Scientist: The target is a DUF503 domain-containing protein from Peptococcus: MTLFYLELQGTLPMAESLKEKRMPLESLKASLKRHYNVSVLEVGDRDKWQVALIGIAGLAGSDAQADRSMDDIINHADLNWPGDIRVQDRIFLL

The starting antibody Fv, with heavy (HC) and light (LC) chains each numbered sequentially, is: VH: EVQLVESGGGLVQPGGSLRLSCAASEITFSGYAMRWVRQAPGKGLEWVSDITEYGKTYYADSVKGRFSISRDNSKNTMYLQMSDLRAEDTAVYYCARGRSLSRGSIEVWGQGTTVTVSS VL: DIQMTQSPASLSASVGDRVTISCQASQDINYFLNWYQHKPGRAPKLLIFDADRLETGVPSRFSGSGSGTHFTLTISSLQPEDIATYYCLQQFSVLRTFGGGTKVEIK

Predicted complex (target, then binder):
Amino acid sequence: MTLFYLELQGTLPMAESLKEKRMPLESLKASLKRHYNVSVLEVGDRDKWQVALIGIAGLAGSDAQADRSMDDIINHADLNWPGDIRVQDRIFLL
Amino acid sequence: EVQLVESGGGLVQPGGSLRLSCAASEITFSGYAMRWVRQAPGKGLEWVSDITEYGKTYYADSVKGRFSISRDNSKNTMYLQMSDLRAEDTAVYYCARGRSLSRGSIEVWGQGTTVTVSS
Amino acid sequence: DIQMTQSPASLSASVGDRVTISCQASQDINYFLNWYQHKPGRAPKLLIFDADRLETGVPSRFSGSGSGTHFTLTISSLQPEDIATYYCLQQFSVLRTFGGGTKVEIK
């Protein structure tokens, strides 16, 4: 059993308010929770509208399965985020 | 040493097409963003195109609609399909594989391939 | 587009000198800025990523600083092998843009 943590950074270069950040952020959080067995929180840069720092935690049966799950989650975020997605950290916990 | 190898450059007439390739045998492209950057004679570096780990593509305005970036992770290869080539596309074209903190890998570049657009 | 303005366009310095190169962005790019070294006939080389992080294998005499719109690359003690053109690149926008470059020469 592997506990994993994935930290993603999403850019929104055209956002001009925190409200314009909130819509794509809440949409991504909801779709990740719907498609994957994960917890999702904004974990930093909450006062910046051009950047979202997103923490994602989940469980997998093995380290190999955790890596595949994180790859799938990153792909989902990349396809569904209006800006760019960058992996800040991906780690195994426990 | 890890090294990317570009190929497919050459002399082409205006309005013509070329396909550039970027490959490596000792490193994987799967899970990495890839990039094309060019340098025209006597000029600085110019970003051309990115492709994300999972296939999302971005292009400089100067090439959008004429160039198409793609990747084939099973062949460990990235491509740049160039169409409707113009004199200003004359440059050395470099490919790069982006870094990954989680995989402990660095950004890696090729030595470039030359494209010359001339009648 | 986000415009990146580098200064100076060129400089000459002696071996051992401290060299500082500036990069100015036309809008706030947070810390999404890289520094590259490019020598004629060779591939570009990443020196600094995310404004102030040193890439693996890059000498510690290189450092970066800044955030928002103003960034600097510093070479604490210039060496003969540091003759190159240096470029900043912003990666905040999906439309990436390089600065115009700073050519560094030894006196």

Colleague: Every structure here, and every gain or loss in binding, is a computed estimate rather than a measurement.

Scientist: LC Q91, in CDR-L3, only grazes target R86. Is LC Q91E predicted to improve binding, or is it a liability?

Colleague: It's a predicted liability, so the starting design remains the running best. A glutamate could in principle pair with that arginine, but the variant has no reliable modelled placement on the target, so contacts can't explain the loss.

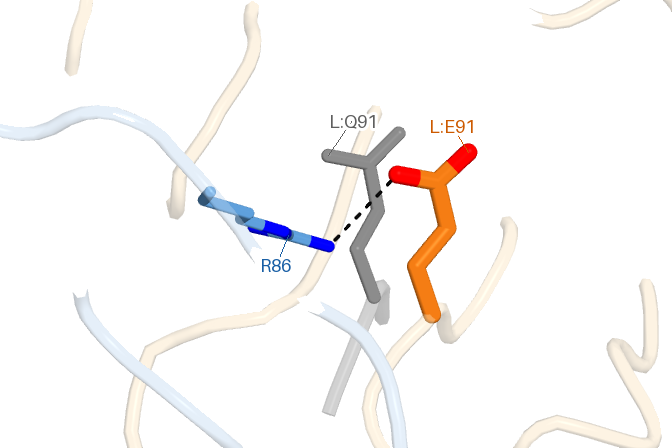
LC Q91E beside target R86, with the old side chain in gray, the new one in orange and the target's residue in blue. In every panel, a dashed line is a polar contact in that particular model; the text goes by what most predictions agree on, which may be fewer bonds.

Scientist: The next trial combines HC Y58N with LC F32L/Q91E/F92L. HC Y58 brushes target G83 and D84, and LC Q91 brushes R86. LC F32 rests against target Q9, T11, V51 and R86, while LC F92 lies on P13 and Q50 and makes a backbone hydrogen bond to T11. Is this modelled as a stronger binder than the running best, or a weaker one?

Colleague: A stronger one in the predictions, and all four substitutions carry forward. LC E91 now forms a salt bridge and a backbone hydrogen bond with target R86. LC L92 keeps target P13 and Q50 but loses the bond to T11, and LC L32 and HC N58 make only faint contact. Elsewhere, LC D28 gains a backbone hydrogen bond to target Q50 and LC Y31 settles against D45 and K48, while HC Y54 loses its bond to the target D71 backbone and HC R103 its salt bridge to D71.

Since LC Q91E alone does harm, its effect seems to depend on its neighbours. Perhaps the smaller leucines let it reach the arginine, but no single substitution can take the credit.

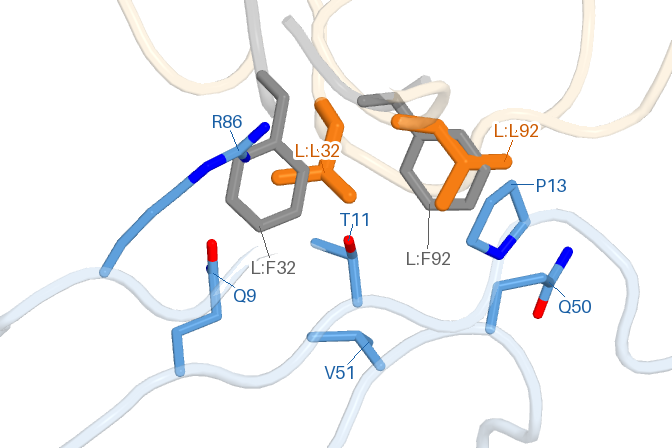
LC F32L/F92L with target Q9, T11, P13, Q50, V51 and R86.

Scientist: HC Y54, in CDR-H2, now hydrogen-bonds to target D71 and lies against D71, I74 and N75. What is the predicted consequence of HC Y54P?

Colleague: Enhanced binding is predicted, making this the running best. The proline sits against target N75, D78 and L79, further along the helix. HC K56 gains a hydrogen bond to the target W81 backbone but stops packing against D78. LC Y31 picks up target V51, LC L32 closes on T11, and LC D28 loses its backbone bond to Q50. Proline's compact ring and restricted backbone may shape the loop to suit this helix.

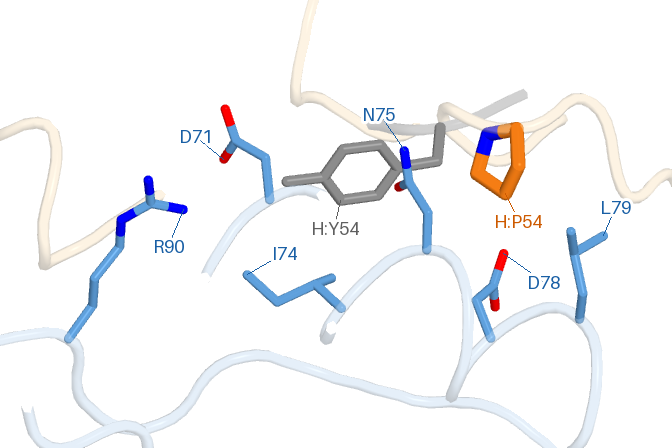
HC Y54P with target D71, I74, N75, D78, L79 and R90.

Scientist: HC S102, in CDR-H3, leans on target R90. Does HC S102E strengthen the computed binding?

Colleague: Yes, computed binding strengthens, and the substitution is kept. The glutamate lies along target strand residues V87, D89 and R90, and HC K56 regains its packing against target D78. The longer side chain probably covers more of the strand. Its charge may also suit R90, though no salt bridge appears.

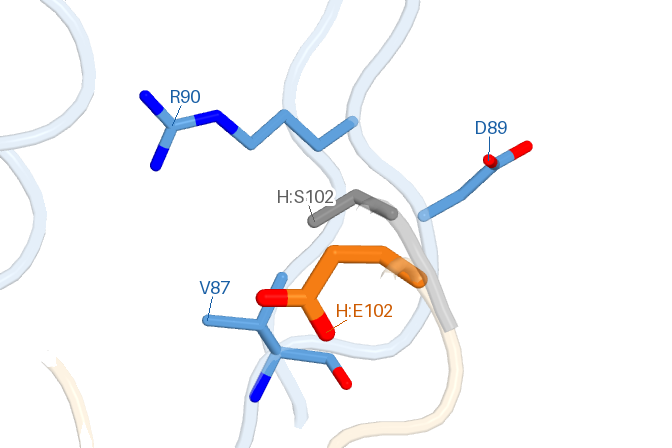
HC S102E with target V87, D89 and R90.

Scientist: Take HC L101Y/E102T with LC L32G/R96I. HC L101 touches target Q88, and HC E102 touches V87, D89 and R90. LC L32 meets target T11, and LC R96 forms a salt bridge with D84 while sitting near the like-charged R86. Is the set expected to help binding, or is it a liability?

Colleague: It's predicted to be a severe liability, and none of it is kept. No dependable bound structure emerges. Removing a salt bridge and the packing on T11 could both cost something, but the four effects can't be separated.

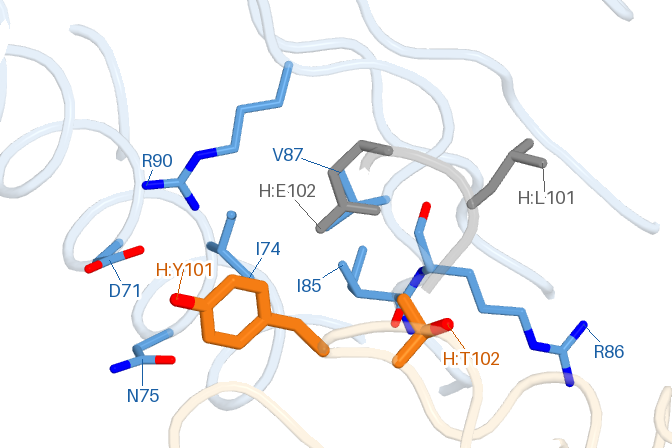
HC L101Y/E102T laid onto the earlier design's pose, with target D71, I74, N75, I85, R86, V87 and R90.

Scientist: HC L101A shortens just the CDR-H3 leucine that rests on target Q88. Does the model make it a stronger or a weaker binder than the running best?

Colleague: A weaker one, as modelled, so leucine stays. Alanine only skims target V87 and no longer covers Q88, and LC Y31 loses its contact with target V51. A methyl group is probably too short to pack against this strand.

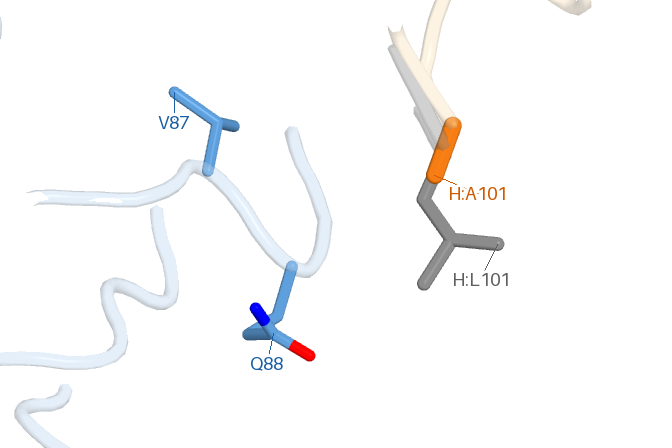
HC L101A with target V87 and Q88.

Scientist: HC P54 nestles against target N75, D78 and L79. How would you summarise the predicted effect of HC P54I?

Colleague: Greatly reduced binding is predicted, and proline stays. The variant can't be placed on the target with confidence, so I can only infer that isoleucine, though also nonpolar, fails to hold the loop as proline does.

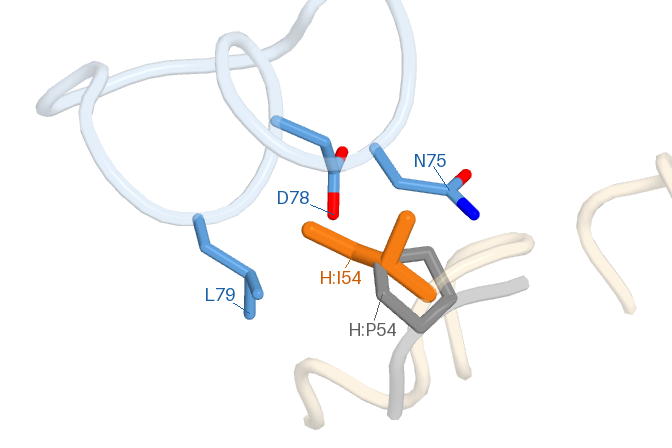
HC P54I laid onto the earlier design's pose, with target N75, D78 and L79.

Scientist: LC L32, in CDR-L1, sits against target T11. Is LC L32Q expected to strengthen binding?

Colleague: No, expected binding gets much weaker, so the running best is unchanged. The modelled complex is too uncertain to read new contacts from. A polar amide may be a poor replacement for leucine's nonpolar packing against the threonine.

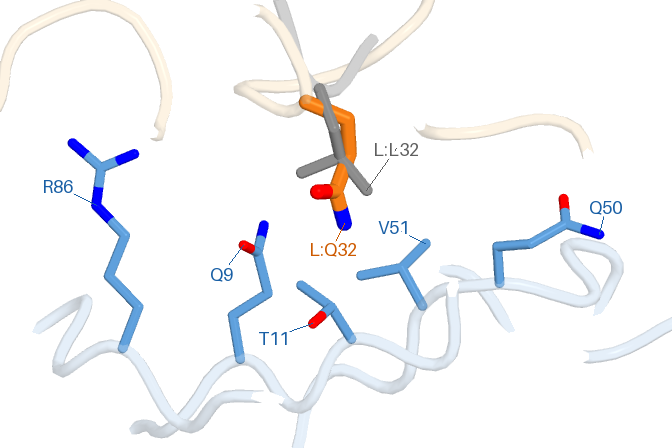
LC L32Q with target Q9, T11, Q50, V51 and R86.

Scientist: Now HC P54H/L101H/E102F/R103Y. HC P54 contacts target N75, D78 and L79, HC L101 contacts Q88, and HC E102 contacts V87, D89 and R90. HC R103 sits near the like charge of target R90. Is this a predicted improvement or a liability?

Colleague: A large predicted liability, so all four are dropped. HC H54 retains only target L79, HC H101 just grazes V87 and Q88, HC F102 keeps V87 and R90, and HC Y103 finds no lasting partner. Thinner packing on both helix and strand may outweigh any relief from charge repulsion, though no one substitution can be blamed.

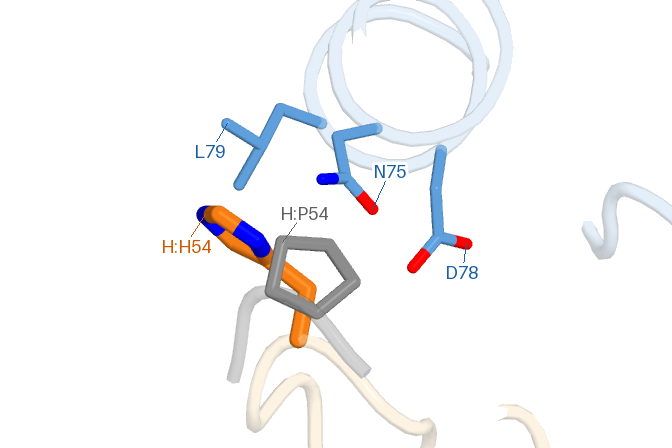
HC P54H with target N75, D78 and L79.

Scientist: LC L92, in CDR-L3, lies against target P13 and Q50. Which better describes LC L92H in the predictions, a stronger binder or a weaker one?

Colleague: A far weaker predicted binder, and leucine is retained. There is no trustworthy bound arrangement to inspect. Target P13 offers a nonpolar ring, which plausibly suits leucine better than the more polar histidine.

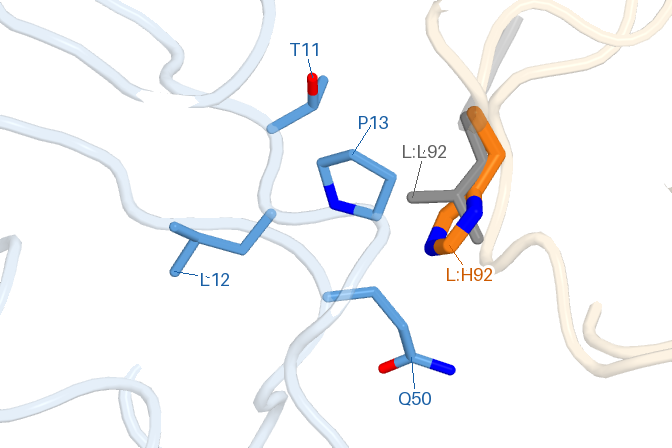
LC L92H laid onto the earlier design's pose, with target T11, L12, P13 and Q50.

Scientist: LC R53, in CDR-L2, makes only glancing contact with target Q88. What does LC R53A do to computed binding?

Colleague: Computed binding is sharply reduced, so arginine stays. Alanine has no steady contact with the target. In neighbouring CDR-L1, LC D28 and N30 lose hydrogen bonds to target Q50, and LC Y31 comes away from V51. The arginine's own contact doesn't explain so large a loss; it may help position CDR-L1 indirectly.

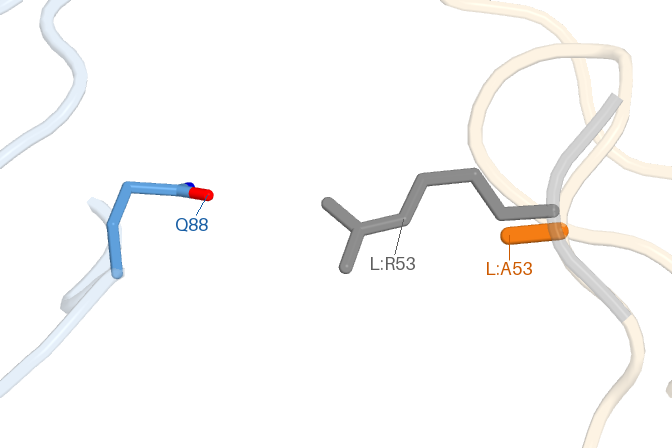
LC R53A with target Q88.

Scientist: LC V94, in CDR-L3, rests on target G83. Does LC V94L strengthen binding in the model?

Colleague: Yes, modelled binding strengthens, and this becomes the running best. Leucine rests on the same glycine, and LC Y31 gains packing against target D45. The local contacts don't settle why it helps, but glycine leaves the target's loop backbone exposed, and a longer nonpolar side chain may cover it more snugly.

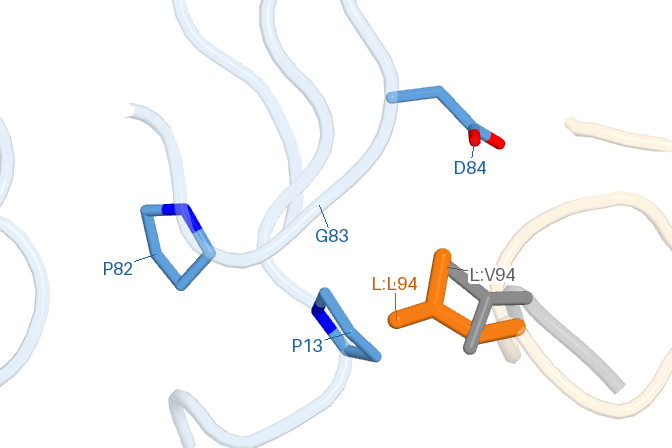
LC V94L with target P13, P82, G83 and D84.

Scientist: With LC L94 in place, HC P54 still touches target N75, D78 and L79. Does HC P54I improve predicted binding in this background, or is it a liability?

Colleague: It's again a major predicted liability, and it isn't kept. This time isoleucine is seen against the same helix residues, but HC K56 loses its packing on target D78 and LC D28 its backbone bond to Q50. Touching the same residues is evidently not enough, which supports the idea that proline contributes through loop shape.

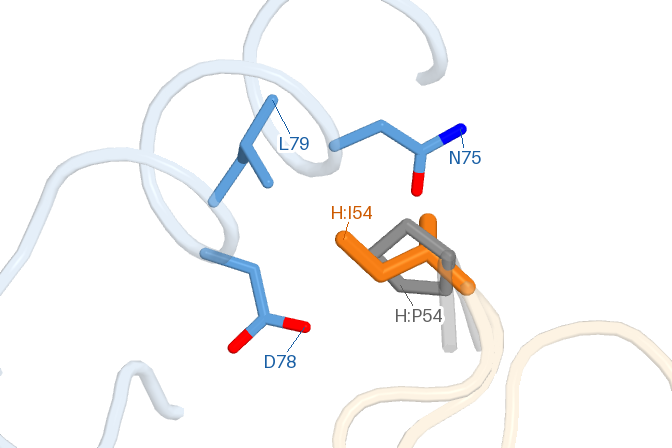
HC P54I with target N75, D78 and L79.

Scientist: Consider HC T52G/P54K with LC I29F/L32F. HC T52 hydrogen-bonds to and packs against target D78, and HC P54 meets N75, D78 and L79. LC I29 hardly reaches target Q50, and LC L32 sits on T11. Should we expect a stronger binder than the running best, or a weaker one?

Colleague: A much weaker one is expected, so none of these carries forward. The variant's position on the target is uncertain. Losing the threonine's hydrogen bond and the proline may loosen the hold on the helix, and the phenylalanines may crowd CDR-L1, but this trial can't distinguish those causes.

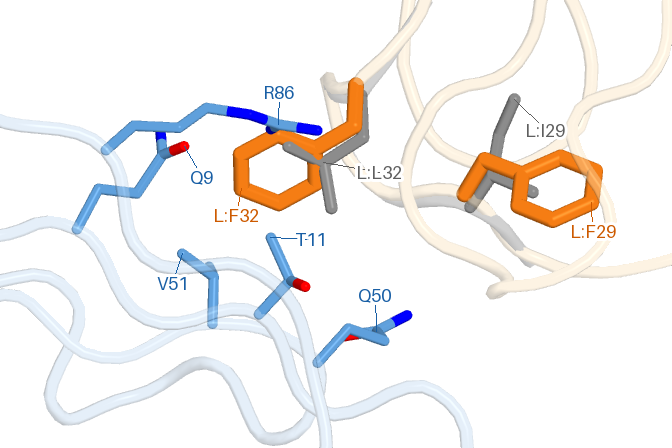
LC I29F/L32F laid onto the earlier design's pose, with target Q9, T11, Q50, V51 and R86.

Scientist: HC E102 currently lies against target V87 and R90. What is the predicted consequence of HC E102S, which restores the starting residue?

Colleague: Reduced binding is predicted, so glutamate stays. Serine reaches only target R90. HC R103 recovers its salt bridge with target D71, but HC K56 loses packing on D78, and LC D28's backbone bond and LC N30's packing with target Q50 both go. This agrees with the earlier gain from HC S102E and suggests that reach along the strand matters.

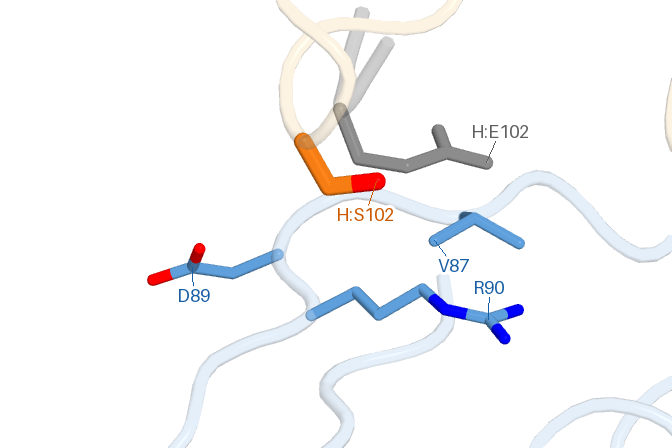
HC E102S with target V87, D89 and R90.

Scientist: Which design is best overall?

Colleague: The one carrying HC Y54P/Y58N/S102E and LC F32L/Q91E/F92L/V94L. It is predicted to bind far better than the start, with a confidently modelled interface: VH: EVQLVESGGGLVQPGGSLRLSCAASEITFSGYAMRWVRQAPGKGLEWVSDITEPGKTNYADSVKGRFSISRDNSKNTMYLQMSDLRAEDTAVYYCARGRSLERGSIEVWGQGTTVTVSS VL: DIQMTQSPASLSASVGDRVTISCQASQDINYLLNWYQHKPGRAPKLLIFDADRLETGVPSRFSGSGSGTHFTLTISSLQPEDIATYYCLQELSLLRTFGGGTKVEIK

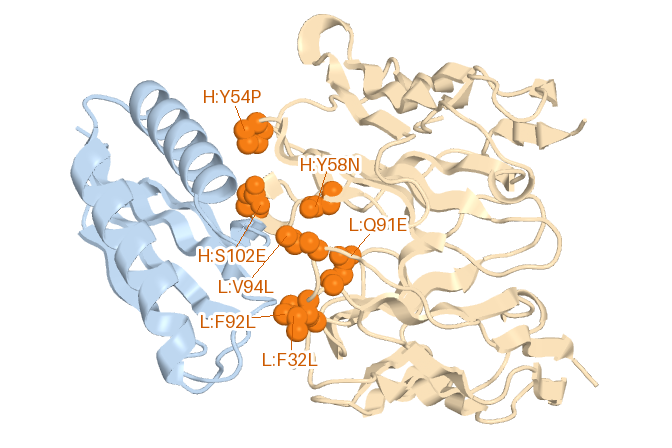
The whole final complex, with the target in pale blue, the binder in pale orange and the side chains that differ from the start as orange spheres.

Scientist: So what does this target want from a binder?

Colleague: At the target helix bearing N75, D78 and L79, the predictions favor proline at HC 54, flanked by hydrogen bonds from HC T52 to target D78 and from HC K56 to the backbone of D78, W81 and G83. Along the target strand from V87 to R90, they favor side chains with reach: leucine at HC 101 and glutamate at HC 102.

On the light chain, they favor leucines at 32, 92 and 94, against target T11, P13 and G83 respectively. The best model also pairs LC E91 with target R86 and LC R96 with target D84, although that glutamate is favored only alongside its companion substitutions. LC D28 and N30 hydrogen-bond to target Q50, and LC Y31 to Q9 and D45.

The predictions argue against isoleucine at HC 54, short side chains at HC 101 and 102, and polar replacements such as glutamine at LC 32 or histidine at LC 92. They also favor keeping LC R53, even though it scarcely touches the target.